Side-chain substitutions in an antibody against ribosomal protein eL22

A binder to this site on the eukaryotic large ribosomal subunit protein eL22 meets aromatic and aliphatic side chains interspersed with charged ones. It must cover nonpolar surface without stripping water from charges that it cannot pair. The binder here is an antibody Fv, numbered sequentially along each chain. All structures and binding effects are computed predictions, not experimental measurements.

Target sequence: MSRGGSAGPAGAKGGKKKGATTFTIDCSKPVEDKIMDIASLEKFLQERIKVAGGKPGALGDAVTVSRDKNKITVTSEGPFSKRYLKYLTKKYLKKHNVRDWLRVIASNKERNVYELRYFNIAEKEGEEEE

Starting Fv: VH: QVQLVQSGAEVKKPGASVKVSCKASGYTFTNSLIHWVRQAPGQGLEWIGYIIVYKGRTYYNQKFKNRVTMTRDTSTSTAYMELSRLRSEDTAVYYCARSSLRSIRSLFRMDIWGQGTTLTVSS VL: DIQMTQSPSSLSASVGDRVTITCKASQSNSYNLSSYLNWYQQKPGKAPKLLIYAASSLQSGVPSRFSGSGSGTDFTLTISPVQAEDFATYYCQQASLTHYTFGAGTKLELK

Modelled complex:
Amino acid sequence: MSRGGSAGPAGAKGGKKKGATTFTIDCSKPVEDKIMDIASLEKFLQERIKVAGGKPGALGDAVTVSRDKNKITVTSEGPFSKRYLKYLTKKYLKKHNVRDWLRVIASNKERNVYELRYFNIAEKEGEEEE
Amino acid sequence: QVQLVQSGAEVKKPGASVKVSCKASGYTFTNSLIHWVRQAPGQGLEWIGYIIVYKGRTYYNQKFKNRVTMTRDTSTSTAYMELSRLRSEDTAVYYCARSSLRSIRSLFRMDIWGQGTTLTVSS
Amino acid sequence: DIQMTQSPSSLSASVGDRVTITCKASQSNSYNLSSYLNWYQQKPGKAPKLLIYAASSLQSGVPSRFSGSGSGTDFTLTISPVQAEDFATYYCQQASLTHYTFGAGTKLELK
């Protein structure tokens, strides 16, 4: 399955379905720390994603944005760029003036997964001070 | 001992500028935010903004955005706030305060305060 | 921006009393960091002093007679029992990553 990557409205070409591709944004850390509203990100993506030649937010059957606990799931029936998802997520962080604190990082363990991680904060895993 | 020590009182005329200093000691200055907060006579606390010390990046309360500049000098562990085009309404005590970047939780609280700098703006 | 409404603006109490001060945010926003609400004490001529952070966490060195609670838009500071050194002005403060807002203050006076 080829993955065409492009920012913005650059259209995925038509092709035969091989099954949906799912991308994930793992927001667990900022959501658990209560500094991020995951529903706000979900809504932003639903309103801003463009599908081949369509208006922002006109997703139809091509793309589904949903959430599962602290994760956003984007499922695409056709070509959809992982990089486009990163771009939109960064745009969300910029809109809320939090880019100095949160970064969108590709998971090194799972394909098609981004994580929101803290930047400029010296947190150690499992050693958070109360 | 962690402390913030501010420069002395200032008397200014309307239209002038003032630059207040805040010298940090007893902790790693670059691992912090420095906030500026003011308090007019008989009034409550008003947040002006903060600077991310290592980066120099600032976030200002929109009310002050066009008149305030926050800077720092990491070699002297000193933060600065400059307020321009002063008015009599700017008469207040100006505090600096720290938030530590040790954890996300420490970011949201001002745990160490300077002693305050009194600014009087009068004709 | 979130506005913080603090009540009462002043109250009188005797040593030994239980007092409650409230703080209400202008909007409910569990992810807009309302749970990172802080309480400060300020005595005349002095800088504010942090008492409570993250709505209910006691700052180091602060006596356990101070407690904080609340969620969503509604938060309280409780002092029980009030001591002579507690007569001061108390401020709540909402924090987010890029904006900080103080309440107008509550003056606690000796009856």
């Amino acid at each position: 399955m080829s993955r065409g990557g492009s920012a913005g409205p650059a259209g995925a070409k038509g092709g035969k379905k091989k099954g949906a591709t799912t991308f994930t944004i793992d927001c667990s850390k900022p959501v658990e720390d209560k500094i991020m509203d995951i529903a706000s990100l979900e809504k932003f993506l639903q309103e801003r994603i463009k599908v081949a030649g369509g208006k922002p937010g006109a997703l139809g059957d091509a793309v589904t944005v949903s959430r599962d606990k602290n994760k956003i799931t984007v499922t695409s029936e056709g070509p959809f760029s992982k990089r486009y998802l990163k771009y939109l997520t960064k745009k969300y962080l910029k809109k809320h003036n939090v880019r100095d604190w949160l970064r969108v990082i590709a998971s090194n363990k799972e394909r098609n997964v981004y994580e929101l991680r803290y930047f400029n904060i010296a947190e150690k895993e499992g050693e958070e001070e109360e | 001992q962690v402390q913030l020590v501010q420069s002395g009182a200032e008397v200014k005329k309307p239209g002038a500028s003032v630059k207040v200093s805040c010298k940090a000691s007893g902790y790693t200055f670059t691992n912090s935010l420095i906030h500026w907060v003011r308090q007019a006579p008989g009034q409550g606390l008003e947040w002006i903004g903060y600077i991310i010390v290592y980066k120099g990046r600032t976030y200002y309360n929109q009310k002050f955005k066009n008149r305030v500049t926050m800077t720092r000098d990491t070699s002297t562990s000193t933060a600065y706030m400059e307020l321009s085009r002063l008015r009599s309404e700017d008469t207040a005590v100006y505090y600096c305060a720290r938030s530590s970047l040790r954890s996300i939780r420490s970011l949201f609280r001002m745990d160490i305060w300077g002693q305050g700098t009194t600014l009087t703006v009068s004709s | 921006d979130i506005q913080m409404t603090q009540s009462p603006s002043s109250l009188s109490a005797s040593v030994g009393d239980r007092v409650t001060i409230t703080c209400k945010a202008s909007q409910s926003n569990s992810y807009n960091l309302s749970s990172y609400l802080n309480w400060y004490q300020q005595k005349p001529g002095k800088a504010p002093k942090l008492l409570i952070y993250a709505a209910s966490s006691l700052q180091s060195g602060v006596p356990s007679r101070f407690s904080g609670s609340g969620s969503g838009t509604d938060f309280t500071l409780t002092i029980s029992p009030v001591q002579a050194e507690d007569f001061a002005t108390y401020y709540c403060q909402q924090a987010s990553l890029t904006h900080y807002t103080f309440g107008a203050g509550t003056k606690l006076e000796l009856k």

In the starting model, heavy-chain Leu33, Tyr50, Ile52, Leu101 and Leu107 and light-chain Leu97 surround target Trp101. Heavy-chain Lys55, Arg57 and Tyr59 engage target Asp100, while the first light-chain loop lies along target Asp33 to Met36. Each design derives from the best so far, called the parent sequence.

With light-chain Y31P and T98V, predicted binding goes up. Pro31 keeps the tyrosine's contact with target Met36 and adds Ile35, while Val98 rests against target Asn97 as threonine does. Elsewhere, heavy-chain Arg102 gains a salt bridge to target Glu127. This design cannot separate the two substitutions, and both are carried forward.

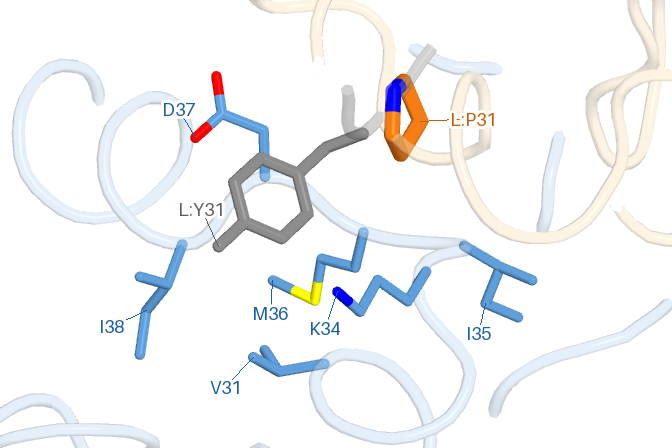
Light-chain Y31P near target Ile35, Met36 and Asp37, with the old side chain gray, the new one orange and target residues blue. These views use one predicted model apiece and draw its polar contacts as dashes; the text counts only contacts that most of the models share.

The binder bearing light-chain N32F is predicted to hold the target better than the parent sequence. Asn32 only grazes target Lys34 and Met36, whereas Phe32 nestles among target Met36, Tyr92, His96, Val98 and Leu102. Burying a ring in this largely nonpolar pocket probably explains the gain. Light-chain Pro31 also acquires a backbone hydrogen bond with target Asp37, although the bridge to target Glu127 disappears. Phe32 is retained.

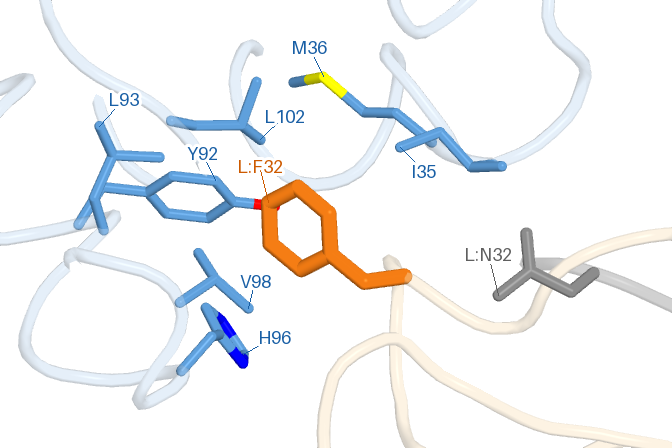
Light-chain N32F among target Met36, Tyr92, His96, Val98 and Leu102, with the old binder superposed on the new pose.

For light-chain P31K with S35W, the predicted outcome is a looser binder, so neither is kept. Lys31 loses proline's backbone hydrogen bond to target Asp37 and its packing against Ser40 and His96. Trp35 likewise gives up serine's backbone bond and packing with target Lys34. Either larger residue may disturb the loop's close approach.

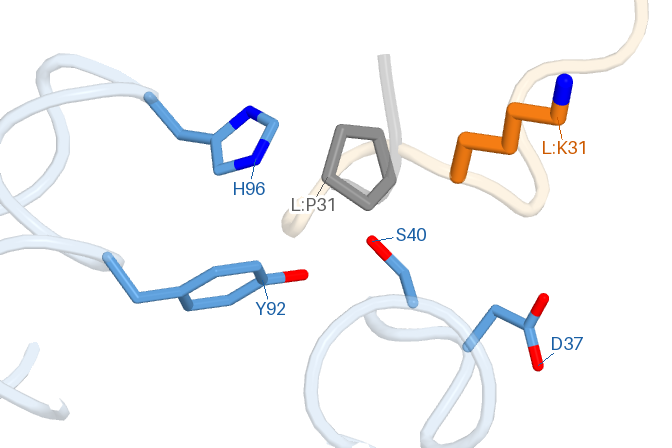
Light-chain P31K beside target Asp37, Ser40, Tyr92 and His96.

If heavy-chain Y54T and L101F are introduced, modelled binding stays about the same. Thr54 loses the tyrosine's hydrogen bond and packing with target Asn120. Phe101 preserves the contact with target Trp101 and the backbone bond to Ala122, against which it now also packs. Loss and gain may cancel, or both may be small. The parent sequence stands.

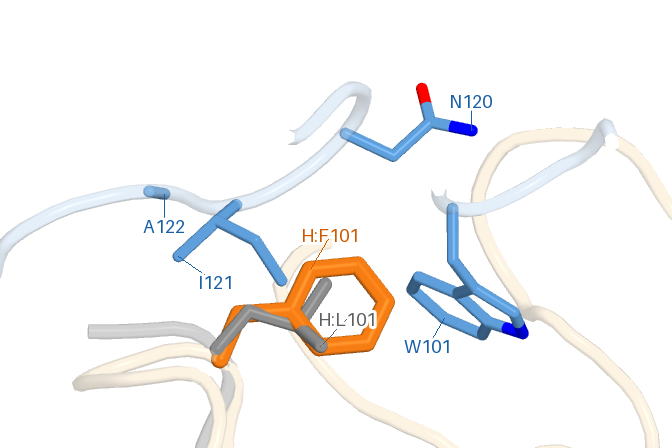
Heavy-chain L101F beside target Trp101, Asn120, Ile121 and Ala122.

The design carrying heavy-chain R105Y and F108W is expected to bind less well than the parent sequence and is set aside. Tyr105 trades a salt bridge with target Asp33 for a hydrogen bond and packing, and loses contact with Glu130. Trp108 meets target Ile35, as phenylalanine does. Added aromatic bulk may be unfavorable, but the contacts do not reveal at which position.

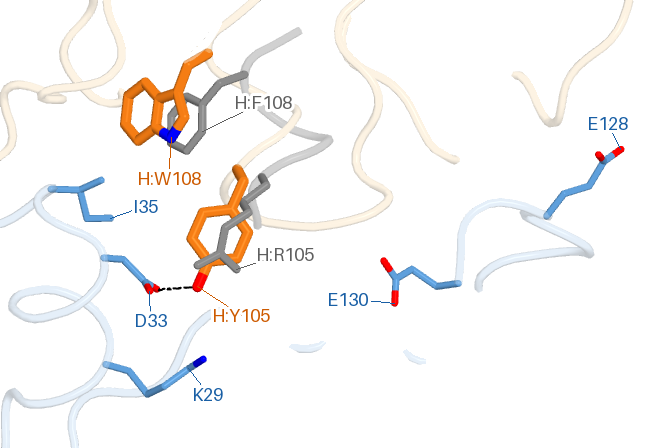
Heavy-chain R105Y and F108W near target Asp33, Ile35 and Glu130.

Heavy-chain R102N with S106R gives a binder predicted to be on par with the parent sequence, which is retained. Asn102 replaces a salt bridge to target Glu129 with a hydrogen bond, and extends backbone bonding from target Glu123 to Lys124. Arg106 reaches target Glu129, whereas serine has no stable partner. Relocating a positive charge beside this acidic tail appears to offer little.

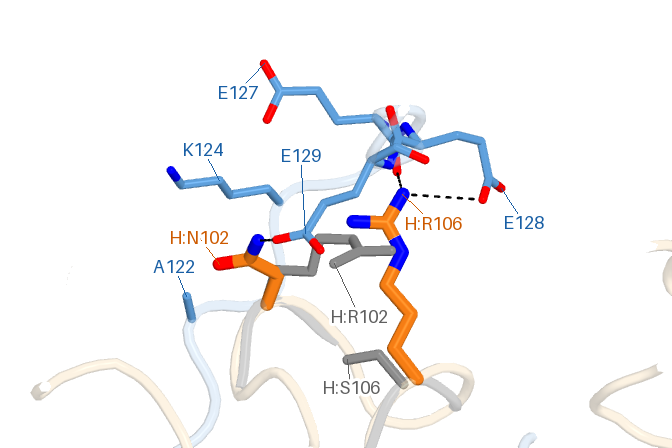
Heavy-chain R102N and S106R near target Lys124, Glu127, Glu128 and Glu129.

When heavy-chain L33F accompanies light-chain F32W, computed binding goes down. Phe33 loses leucine's contact with target Trp101, and the hydrogen bond from heavy-chain Tyr50 to that tryptophan disappears. Trp32 still occupies the pocket and also touches target Leu93. The disturbance around Trp101 is a plausible cause, although a cost from the larger ring at position 32 cannot be excluded. Neither is adopted.

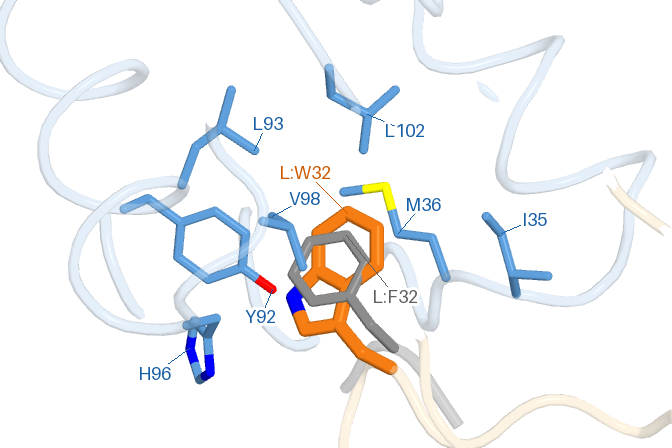
Light-chain F32W among target Met36, Tyr92, Leu93, His96 and Leu102.

The binder with heavy-chain K55F and light-chain F32D is predicted to hold far more weakly than the parent sequence and is discarded. Phe55 exchanges a salt bridge to target Asp100 for packing against Phe119 and Asn120. Asp32 abandons the pocket to pair with target Lys34, and light-chain Pro31 loses its backbone bond to target Asp37. Carboxylates are costly to bury, so the vacated pocket is a likely contributor, possibly compounded by the lost bridge.

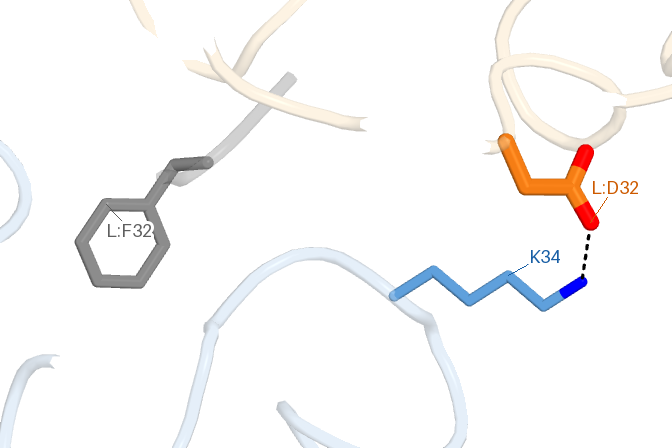
Light-chain F32D beside target Lys34, with the old binder superposed on the new pose.

For heavy-chain R105N alone, the expected outcome is binding comparable to that of the parent sequence. Asn105 makes no lasting target contact, so arginine's salt bridge to target Asp33 and its contact with Glu130 appear dispensable. Ion pairs at a surface often gain little over hydration of the separate charges. The substitution is not carried forward.

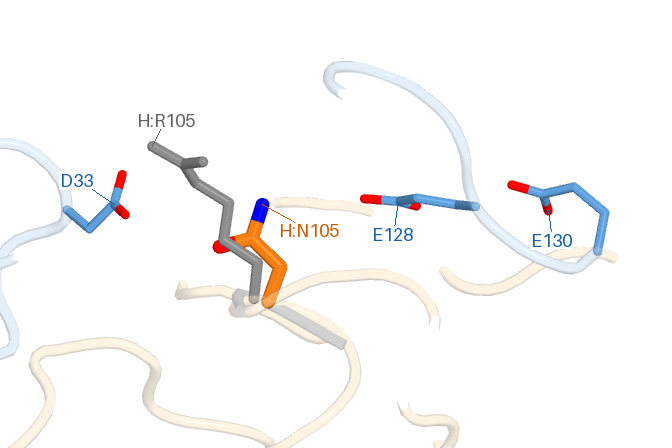
Heavy-chain R105N near target Asp33, Glu128 and Glu130.

If heavy-chain S103V and light-chain F32V are made together, predicted binding falls sharply, and both are dropped. Heavy-chain position 103 hardly engages the target in either form, although neighboring Ile104 loses contact with target Asp33. Light-chain Val32 reaches only target His96 within the pocket. The substitutions are not separated, but the result suggests that position 32 needs size as well as nonpolar character.

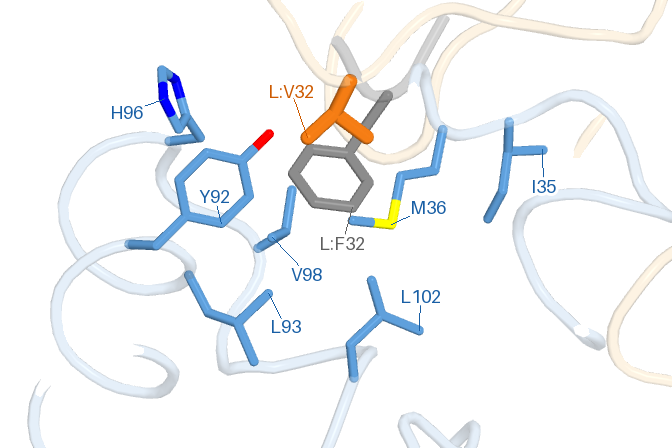
Light-chain F32V with target Met36, Tyr92, His96, Val98 and Leu102.

The design bearing heavy-chain R57K and light-chain S35G is modelled to bind about as well as the parent sequence, which stays in place. Lys57 keeps the salt bridge to target Asp100, and Gly35 keeps the backbone bond to target Lys34. Each loses packing against its partner, suggesting that this packing matters little while the polar interactions survive.

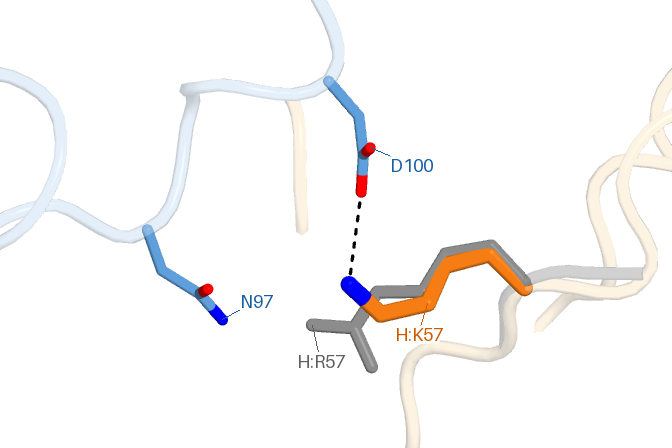
Heavy-chain R57K beside target Asn97 and Asp100.

Heavy-chain R105L with light-chain S35A yields a binder predicted to be tighter, and it becomes the parent sequence. Leu105 forfeits the salt bridge and merely brushes target Asp33, while Ala35 retains serine's backbone bond and packing with target Lys34. Light-chain Tyr36 and Val98 gain contacts with target Lys34 and Asn97, respectively. The loops may settle more favorably, but the contacts neither clearly explain the improvement nor assign it to one substitution.

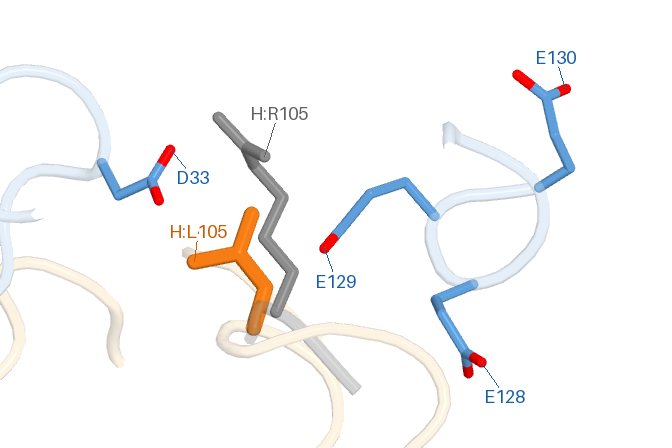
Heavy-chain R105L near target Asp33, Glu128, Glu129 and Glu130.

With heavy-chain F108L, computed binding is essentially unchanged. Phenylalanine lies against target Ile35, which leucine scarcely reaches, so this contact seems to contribute little. Phe108 remains in the parent sequence.

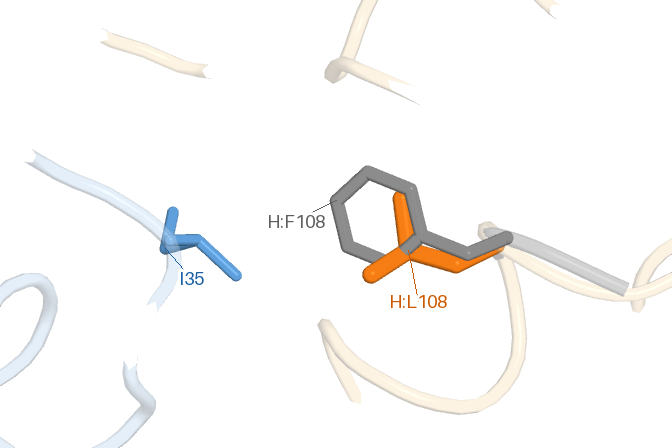
Heavy-chain F108L beside target Ile35.

The binder carrying heavy-chain L33F and K55H is expected to hold the target less well than the parent sequence and is not kept. Here Phe33 maintains contact with target Trp101, while His55 makes a hydrogen bond to target Asp100 in place of a salt bridge. A mostly neutral histidine may be a poorer partner for the carboxylate. However, both designs containing L33F fare worse, so that substitution may also be responsible.

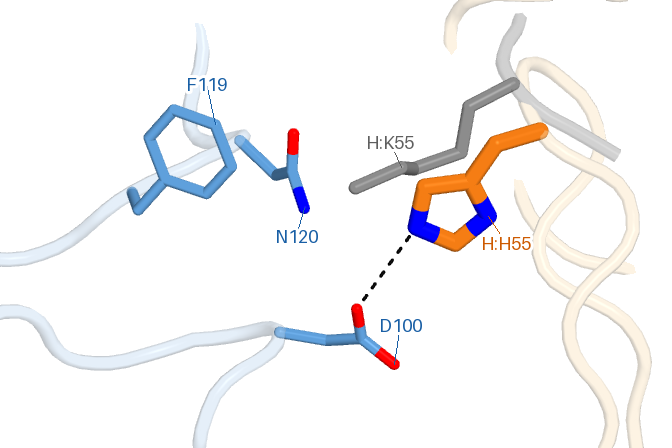
Heavy-chain K55H near target Asp100, Phe119 and Asn120.

For the light-chain reversion V98T, the predicted outcome is a binder on par with the parent sequence, and valine stays. The two similarly shaped side chains both rest against target Asn97. Their equivalence suggests that light-chain Y31P supplies the gain in the first design, although the surrounding sequence now differs.

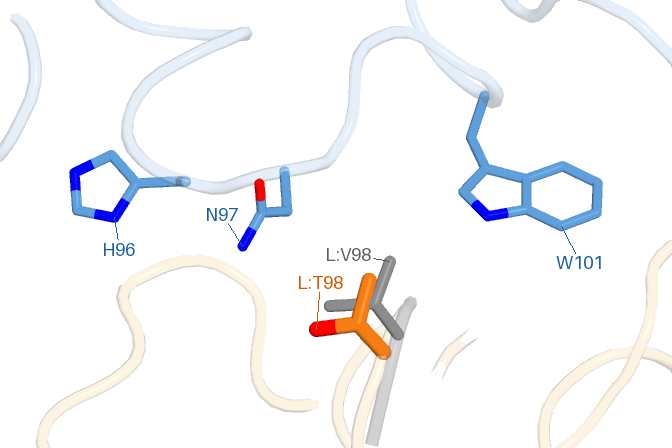
Light-chain V98T near target His96, Asn97 and Trp101.

The best design overall combines heavy-chain R105L with light-chain Y31P, N32F, S35A and T98V. It is predicted to bind far better than the starting Fv, with moderate confidence in the modelled interface.

Final Fv: VH: QVQLVQSGAEVKKPGASVKVSCKASGYTFTNSLIHWVRQAPGQGLEWIGYIIVYKGRTYYNQKFKNRVTMTRDTSTSTAYMELSRLRSEDTAVYYCARSSLRSILSLFRMDIWGQGTTLTVSS VL: DIQMTQSPSSLSASVGDRVTITCKASQSNSPFLSAYLNWYQQKPGKAPKLLIYAASSLQSGVPSRFSGSGSGTDFTLTISPVQAEDFATYYCQQASLVHYTFGAGTKLELK

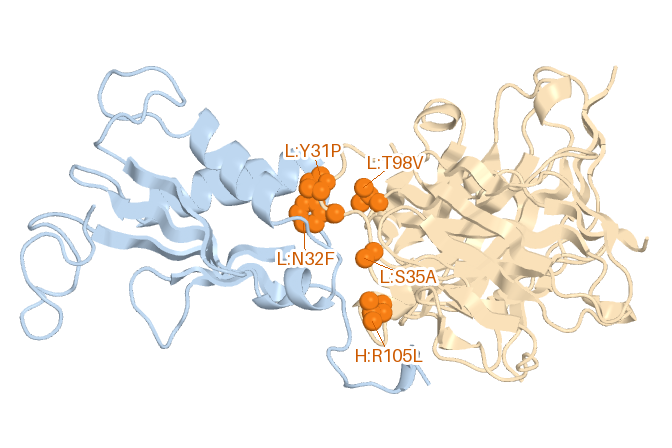
The final complex, with the target pale blue, the binder pale orange and side chains that differ from the start as orange spheres.

The predictions most clearly favor phenylalanine at light-chain position 32, filling the pocket formed by target Met36, Tyr92, His96, Val98 and Leu102. Around it, they favor light-chain Pro31 and a small residue at position 35, which preserve backbone hydrogen bonds to target Asp37 and Lys34. On the heavy chain, they favor keeping the nonpolar enclosure of target Trp101, including Leu33, and positive side chains at positions 55 and 57 facing target Asp100. Charge at heavy-chain position 105 and a ring at 108 appear optional, and light-chain position 98 accepts valine or threonine.

The choices to avoid are inferred from paired substitutions and are therefore less certain. The predictions disfavor a short or acidic residue at light-chain position 32, lysine at 31 with tryptophan at 35, and, on the heavy chain, phenylalanine at 33, loss of the charge at 55, and added aromatic bulk at 105 and 108.